Scientist: The target is an acylphosphatase from a gammaproteobacterium, an enzyme that hydrolyses acyl phosphates. Its sequence is: MYCVKGFVSGRVQGVGFRYFVGRHADTHQLHGYARNLADGRVEFLLQGDKVSVQRVLEQIHRGPSYAKVNDVEVEEIEASEIESRFLTF

The starting antibody Fv is: VH: EVQLVESGGGLVQPGGSLRLSCAASGFTYNKSPTHWVRQAPGKGLEWVASISASGSRTYYADSVKGRFTISADTSKNTAYLQMNSLRAEDTAVYYCARAGFGLPGFGFFYWGQGTLVTVSS VL: DIQMTQSPSSLSASVGDRVTITCRASQSILSSLAWYQQKPGKAPKLLIYSADDLQSGVPSRFSGSRSGTDFTLTISSLQPEDFATYYCQQSVRSSVYTFGQGTKVEIK

The predicted pose of the binder on its target:
């Protein structure tokens, strides 16, 4: 079980970015969340299989068509028992 | 084919300056940070500096803060290390390196062959 | 700051020996540890990432393991081409990276 928390900078709010992350996370059976921060970034958490986390992180670096991803910062964090679906807020 | 090529090394006096370049080619995605790692003769590896893919975030080892500046020209897929106020202990082979996309702990898969910086009178 | 302490600093071994190198982090880095091999005059080469994942193209005699903040690189049967210096590296966050001091493996 592998867990990362990260932050996406750029034109990433108001462009469907959180939905984009959630869709890919669901496709790869990951748990976690994506949320807008007051400073304009999107915060995300991805937990599950390492290969699946890698694949979703690759998509986050690309972003949806209407986004411009400037930076992605990522930190490994302690995995926890999560039963909830991927959340966006 | 993925390649990293360092350039700009040479001999310089203490207090002098050099600018190193790291040209990257063959990457499918230009979204990974660039790192500088140095190795003094007969010594181990020391991380020096990193720059995010966009150039908006930079990080430095304490030993070089205030003297070295990392930058990037994303249109040229090139990172730079401006080294000022050089000291004898900065003498080292300087490598640039890049991780692939993704995971913390993924490591630096791509390395250049290094460029030698010698700081002596 | 996170310190990475490797042991031993050097070792001598014969071809066919099982070699074990350890690396201890001064605080938790979870699984965010890589192992590198470096031969004289060459750039480092990634062997193991995420503590125990073998990089593509690296022989299966290399393996990594983790117990808390203690990490181990094992070479199950040392080969002549394995004489090199080995480094661990933590990368739990993108703001700082720390290498261990290295372990030189020499032929007995």
């Amino acid at each position: 079980m592998y867990c990362v928390k990260g932050f996406v900078s750029g034109r990433v709010q108001g462009v469907g970015f959180r939905y984009f992350v959630g869709r890919h996370a669901d496709t790869h059976q990951l748990h976690g969340y994506a949320r807008n921060l007051a400073d304009g970034r999107v915060e995300f958490l991805l937990q599950g299989d390492k290969v699946s986390v890698q694949r979703v992180l690759e998509q986050i670096h690309r972003g949806p068509s209407y986004a411009k991803v400037n930076d992605v910062e990522v930190e490994e964090i302690e995995a926890s028992e999560i039963e909830s679906r991927f959340l966006t807020f | 084919e993925v390649q990293l090529v360092e350039s700009g090394g040479g001999l310089v006096q203490p207090g002098g300056s050099l600018r190193l370049s790291c040209a990257a080619s063959g990457f499918t995605y230009n979204k990974s940070p660039t790192h500088w790692v140095r190795q003094a003769p007969g010594k181990g590896l020391e991380w020096v500096a990193s720059i995010s893919a966009s150039g908006s975030r930079t990080y430095y080892a304490d030993s070089v803060k205030g003297r070295f500046t990392i930058s990037a020209d994303t249109s040229k897929n090139t990172a730079y290390l401006q080294m000022n106020s050089l000291r004898a202990e900065d003498t080292a082979v300087y490598y640039c390196a890049r991780a692939g996309f993704g995971l913390p702990g993924f490591g630096f898969f791509y390395w250049g062959q290094g460029t030698l910086v010698t700081v002596s009178s | 700051d996170i310190q990475m302490t490797q042991s031993p600093s050097s070792l001598s071994a014969s071809v066919g020996d099982r070699v074990t190198i350890t690396c201890r982090a001064s605080q938790s880095i979870l699984s965010s540890l890589a192992w590198y091999q470096q031969k004289p005059g060459k750039a480092p080469k990634l062997l193991i990432y995420s503590a125990d994942d073998l990089q593509s193209g690296v022989p299966s005699r290399f393996s990594g393991s983790r117990s808390g903040t203690d990490f181990t690189l094992t070479i199950s049967s040392l080969q002549p081409e394995d004489f090199a210096t080995y480094y661990c590296q933590q990368s739990v966050r993108s703001s700082v990276y720390t290498f261990g001091q290295g372990t030189k493996v020499e032929i007995k």

Where does it sit?

Colleague: Against a helix running from Lys50 to Arg62 and an acidic strand and loop from Val69 to Glu78. Numbering is sequential along each chain, and residues without a VH or VL label are the target's. All the structures and binding effects here are computed predictions, not measurements. Each variant is compared with the incumbent, the best design so far.

Scientist: What about phenylalanine in place of VL Ser50, in CDR-L2?

Colleague: The serine rests against Lys50 and forms a backbone hydrogen bond with it. The swap is predicted to impair binding severely. No reliable pose emerges, so I can only infer that the ring is too bulky there.

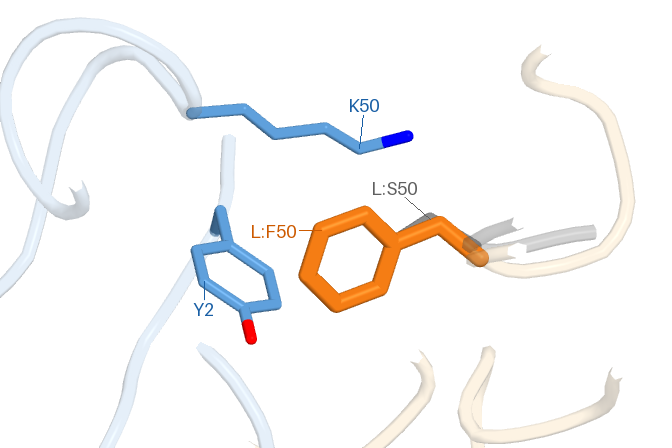
Phenylalanine in place of VL Ser50 near target Tyr2 and Lys50, with the old side chain gray, the new one orange and target residues blue. The close-ups each come from a single predicted structure, whose polar contacts are dashed; the description keeps to bonds found in a majority of the models.

Scientist: And leucine in place of VL Ser31, in CDR-L1?

Colleague: This serine hydrogen-bonds to Glu76 through both backbone and side chain. The variant ranks about level, so the starting design stays. Leucine keeps the backbone bond and leans on Tyr2, while VL Asp53 gains a hydrogen bond to Gln54. Those gains may offset the lost hydroxyl.

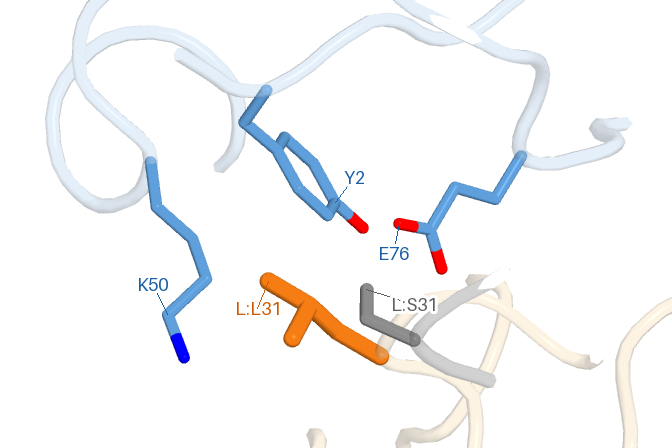
Leucine in place of VL Ser31, with target Tyr2, Lys50 and Glu76.

Scientist: What does alanine in place of VH Gly102 do?

Colleague: That CDR-H3 glycine only grazes Leu57, His61 and Val74. Predicted binding is essentially unchanged, and the swap is not kept. Alanine just brushes His61, so its methyl seems to add little.

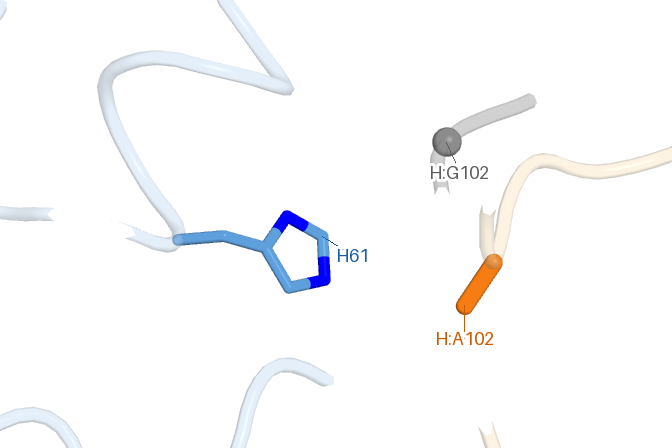
Alanine in place of VH Gly102 near target His61, with the old binder laid onto the new pose.

Scientist: How about lysine in place of VL Leu30?

Colleague: This CDR-L1 leucine lies against Glu76, Ile77 and Glu78. The variant underperforms in silico. Lysine reaches the same three and forms a salt bridge with Glu78. Elsewhere VH Arg57 gains one with Asp71, but VH Lys31 loses its hydrogen bond to Val69's backbone. Leucine's nonpolar shape may be worth more than a charge pair that competes with water.

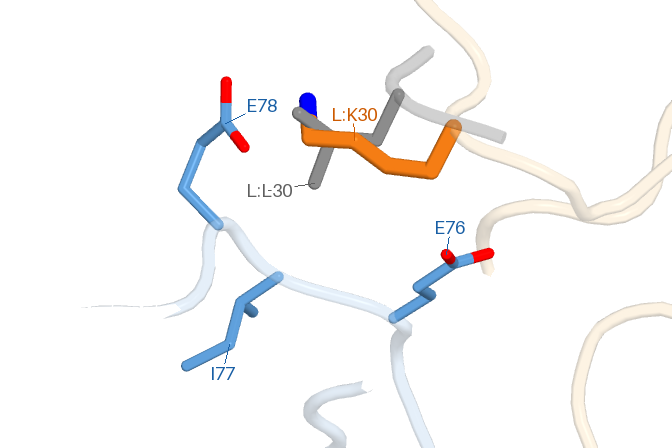
Lysine in place of VL Leu30, with target Glu76, Ile77 and Glu78.

Scientist: And isoleucine in place of VH Leu103?

Colleague: From CDR-H3, the leucine contacts Val53, Gln54 and Leu57 on the helix. The swap is predicted to improve binding, and this becomes the incumbent. Isoleucine sits further along, against Leu57 and His61, while VL Ser50 and VL Asp53 both gain hydrogen bonds to Gln54. Branching nearer the backbone may preserve hydrophobic contact while leaving Gln54 free for polar partners.

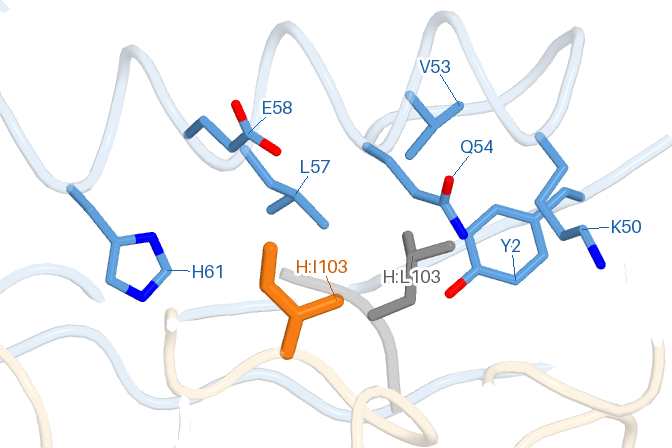
Isoleucine in place of VH Leu103, with target Tyr2, Lys50, Val53, Gln54, Leu57, Glu58 and His61.

Scientist: What happens with proline in place of VL Ser94?

Colleague: That CDR-L3 serine has only a glancing contact with Glu73. The variant ranks far worse. The pose shifts, proline meets Ser80, and VL Ser50 loses its bond to Gln54. Proline restricts the backbone and lacks an amide hydrogen, so it probably reshapes the loop.

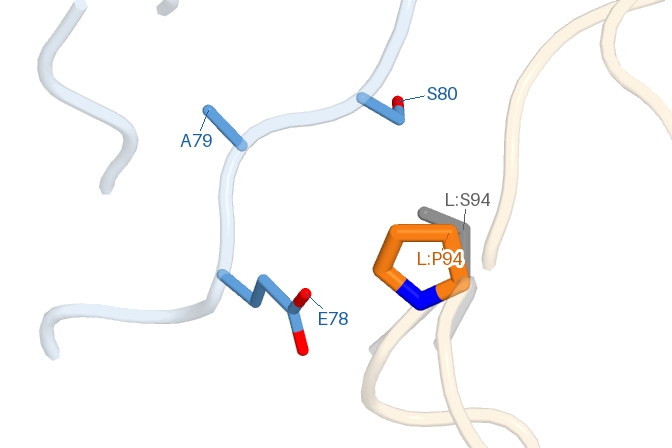
Proline in place of VL Ser94 near target Glu78, Ala79 and Ser80, with the old binder laid onto the new pose.

Scientist: Consider arginine in place of VH Ser54, in CDR-H2.

Colleague: The serine touches Asn70 and hydrogen-bonds to Asp71 through backbone and side chain. This swap is predicted to weaken binding greatly. Arginine still touches Asn70 and bonds to Val69's backbone, but both Asp71 bonds go, and VH Phe101 and VH Ile103 leave His61. Despite its complementary charge, arginine seems too long to grip Asp71 from here.

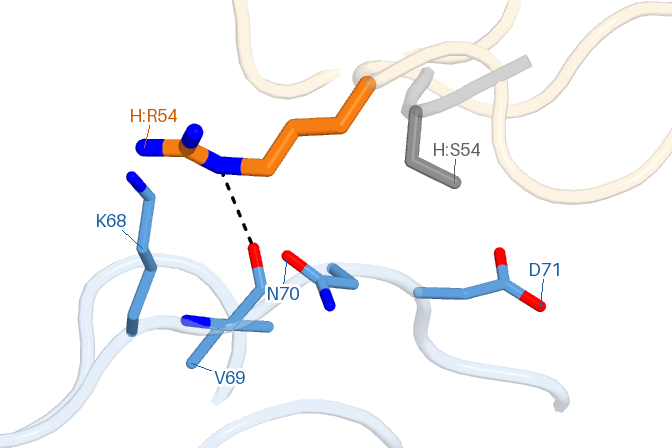
Arginine in place of VH Ser54, with target Lys68, Val69, Asn70 and Asp71.

Scientist: And glutamine in place of VL Arg93?

Colleague: This CDR-L3 arginine lies along Glu75 and forms a salt bridge with it. The variant is predicted to bind worse. Glutamine keeps the contact but offers only a neutral hydrogen bond, which suggests the positive charge matters.

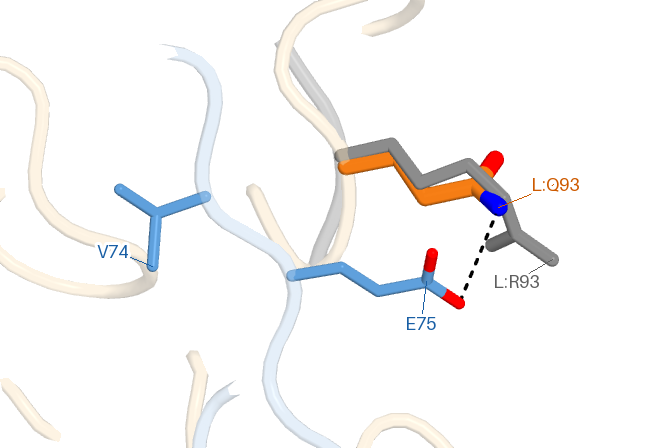
Glutamine in place of VL Arg93, with target Val74 and Glu75.

Scientist: What of arginine in place of VL Ser32?

Colleague: Like its CDR-L1 neighbour, this serine holds Glu76 with backbone and side-chain hydrogen bonds. The variant underperforms by a wide margin in silico. There is no trustworthy pose to inspect, but arginine plausibly cannot fit where a small hydroxyl meets the glutamate.

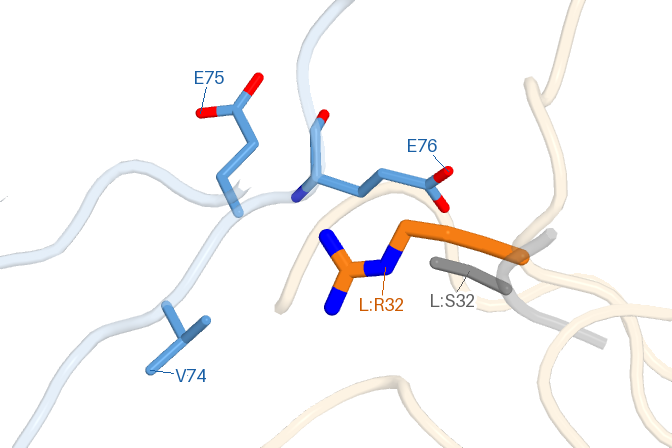
Arginine in place of VL Ser32, with target Val74, Glu75 and Glu76.

Scientist: How does asparagine in place of VH Lys31 fare?

Colleague: In the incumbent, this CDR-H1 lysine only skims Val69. The variant ranks better and takes over, carrying VH Ile103 with it. Asparagine hydrogen-bonds to the backbones of His61 and Val69, nestles against Val69, Asn70 and Asp71, and pairs backbone to backbone with Val72. VL Ser94 gains a backbone bond to Glu75, though VL Ser50 loses its bond to Gln54. A short amide that both donates and accepts hydrogen bonds probably suits this exposed backbone.

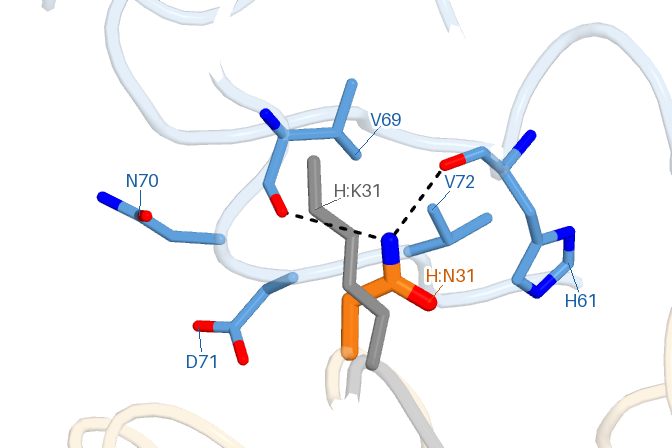
Asparagine in place of VH Lys31 near target His61 and Val69 through Val72, with the old binder laid onto the new pose.

Scientist: On that background, what about arginine in place of VH Ser54?

Colleague: The serine still makes its two bonds to Asp71. Again the swap is predicted to impair binding badly. Arginine goes to Val69's backbone and Asn70, the pose shifts, and VH Asn31 loses Val69. VH Arg57 gains a salt bridge with Asp71, but that apparently cannot replace serine's close fit.

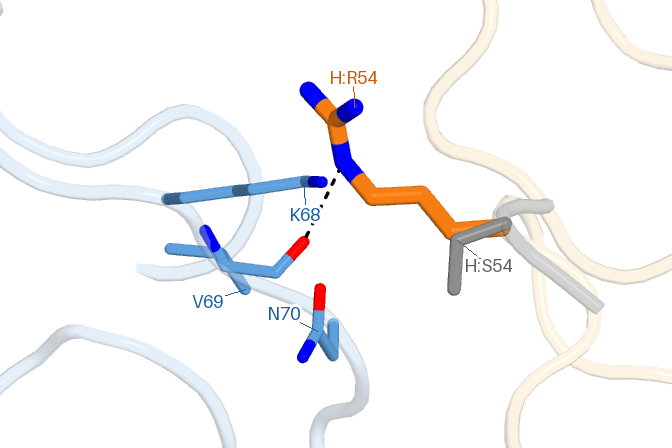
Arginine in place of VH Ser54 near target Lys68, Val69 and Asn70, with the old binder laid onto the new pose.

Scientist: And aspartate in place of VH Ser52?

Colleague: This CDR-H2 serine now only brushes Asp71 and Glu73. The variant ranks worse. Aspartate presses against Asp71, VH Asn31 loses its Asp71 contact and Val72 bond, and VH Tyr29 leaves His61. Crowding and repulsion between like charges could both contribute.

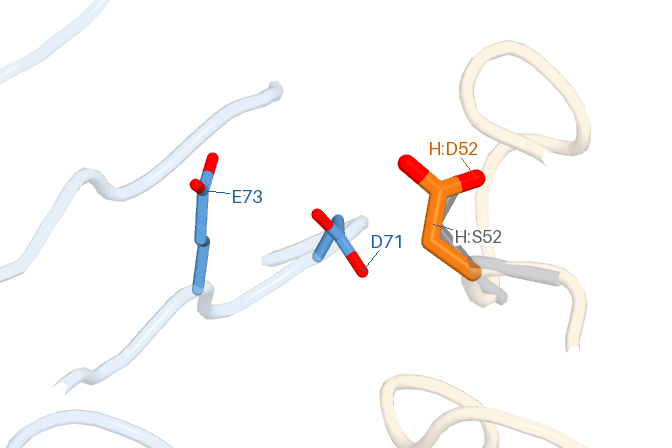
Aspartate in place of VH Ser52, with target Asp71 and Glu73.

Scientist: What about lysine in place of VL Arg93?

Colleague: In this incumbent the arginine simply rests on Glu75. The two rank about equally, so arginine stays. Lysine keeps that contact, although VL Ser94 loses its backbone bond to Glu75. Given the glutamine result, either long positive side chain seems to serve.

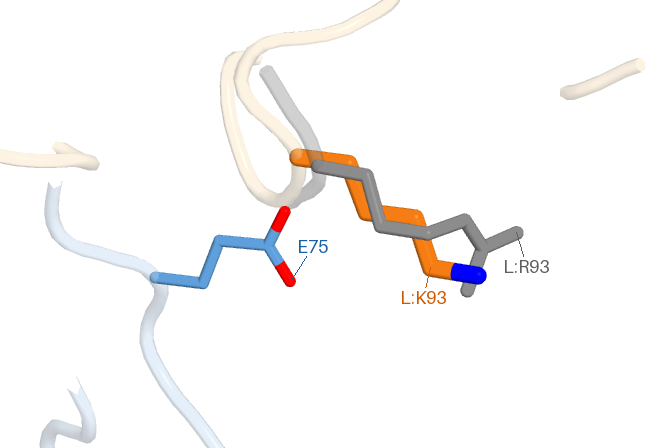
Lysine in place of VL Arg93, with target Glu75.

Scientist: And histidine in place of VH Ser52?

Colleague: It replaces the same light touch on Asp71 and Glu73, and is predicted to weaken binding. Histidine hydrogen-bonds to Asp71, but VH Asn31 loses contact with Asn70 and Asp71, and VH Tyr29 again leaves His61. Both replacements disturb CDR-H1, which suggests this position needs to stay small.

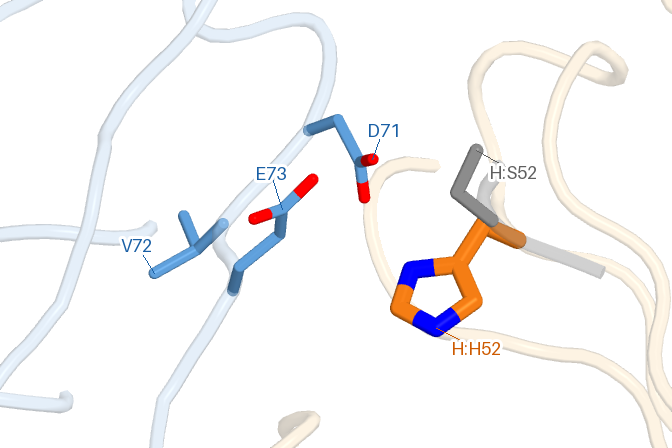
Histidine in place of VH Ser52, with target Asp71, Val72 and Glu73.

Scientist: What does histidine in place of VH Phe101 do?

Colleague: This CDR-H3 phenylalanine began against Glu58 and His61, but now has no consistent target contact. The variant outperforms the incumbent in silico and replaces it. Histidine only grazes His61, yet VH Asn31 gains a hydrogen bond to His61, VH Pro104 meets Leu57, and VL Arg93 bonds to Glu76's backbone. The benefit looks indirect, with a smaller, polar ring perhaps letting the loops settle.

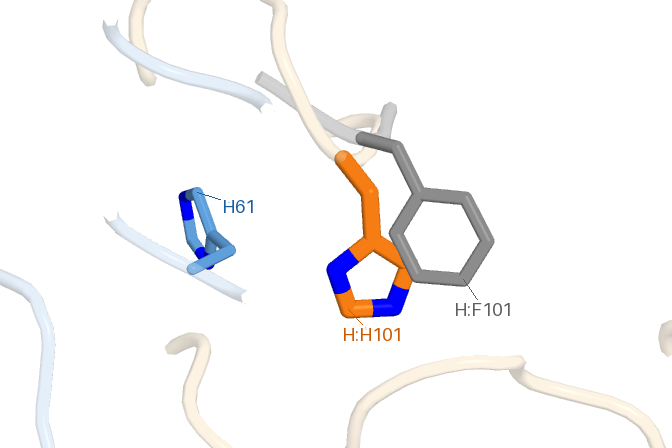
Histidine in place of VH Phe101, with target His61.

Scientist: How about threonine in place of VL Leu30?

Colleague: Leucine still covers Glu76, Ile77 and Glu78. The variant is predicted to bind far worse. Threonine touches all three, but backbone bonds from VL Ser32 to Glu76 and from VL Ser50 to Lys50 disappear, as does VL Asp53's bond to Gln54. Leucine may help seat the whole light chain.

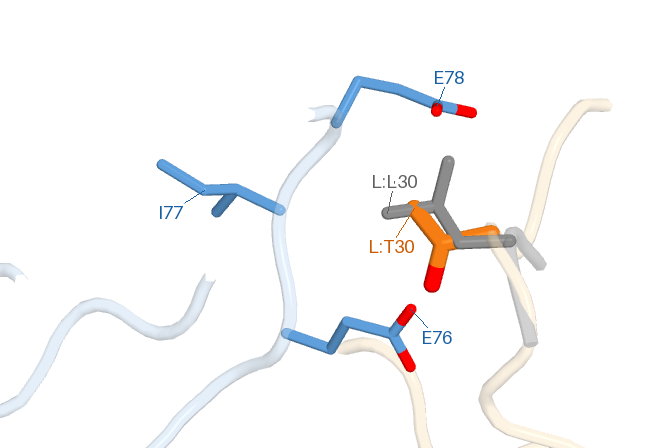
Threonine in place of VL Leu30, with target Glu76, Ile77 and Glu78.

Scientist: And tyrosine in place of VL Leu30?

Colleague: Leucine's partners are the same three, and this variant ranks worse. Tyrosine reaches them too, but VL Arg93 loses its bond to Glu76's backbone and VL Ser94 loses both bonds to Glu75. Charged, smaller and larger replacements all fall short, so leucine's size and nonpolar shape probably matter together.

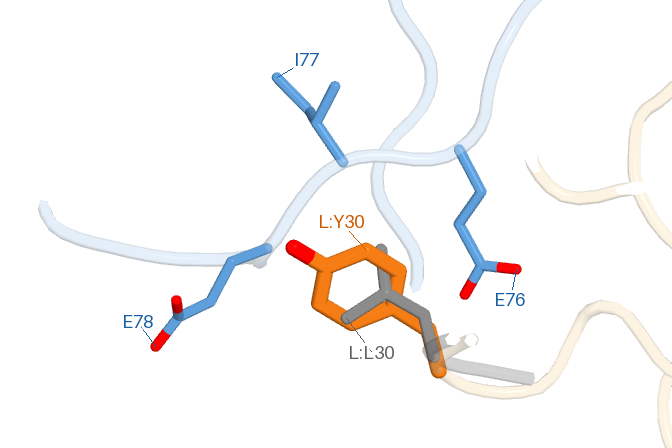
Tyrosine in place of VL Leu30, with target Glu76, Ile77 and Glu78.

Scientist: Which design comes out best overall?

Colleague: The one carrying VH Asn31, VH His101 and VH Ile103, with VL unchanged. It ranks far better than the start, and its interface is confidently predicted. Its sequence is: VH: EVQLVESGGGLVQPGGSLRLSCAASGFTYNNSPTHWVRQAPGKGLEWVASISASGSRTYYADSVKGRFTISADTSKNTAYLQMNSLRAEDTAVYYCARAGHGIPGFGFFYWGQGTLVTVSS VL: DIQMTQSPSSLSASVGDRVTITCRASQSILSSLAWYQQKPGKAPKLLIYSADDLQSGVPSRFSGSRSGTDFTLTISSLQPEDFATYYCQQSVRSSVYTFGQGTKVEIK

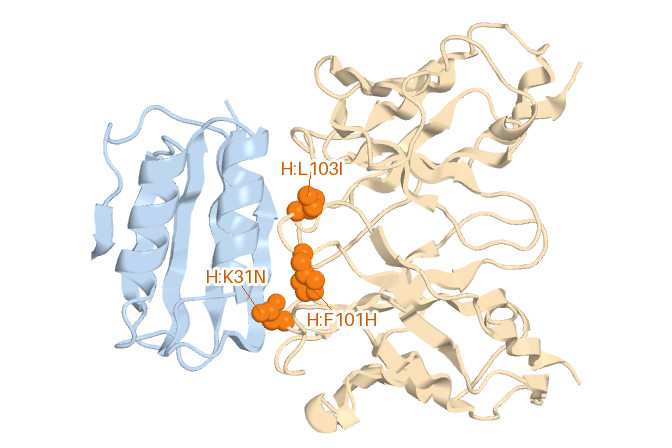
The whole final complex, with the target pale blue, the binder pale orange and the side chains that differ from the start as orange spheres.

Scientist: So what does this target want from a binder?

Colleague: The predictions favor short polar side chains along the acidic strand: asparagine at VH 31 for the exposed backbone around Val69 to Val72, serines at VH 54 and 56 for Asp71, and serine at VL 32 for Glu76. VL 31 is more forgiving. Positive charge fits where it has room, at VH 57 for Asp71 and Glu73 and at VL 93 for Glu75, while VL Asp52 and VL Asp53 pair with Lys50. VL 30 prefers leucine against Glu76 to Glu78. Beside the helix, where VH Pro104 covers Leu57, the predictions favor isoleucine at VH 103 and histidine at VH 101.

They disfavor bulk at VL 32, VL 50, VH 52 and VH 54, another acid beside Asp71, a neutral amide at VL 93 and proline at VL 94. Acidic as this surface is, adding positive charge does not pay when it costs a close fit.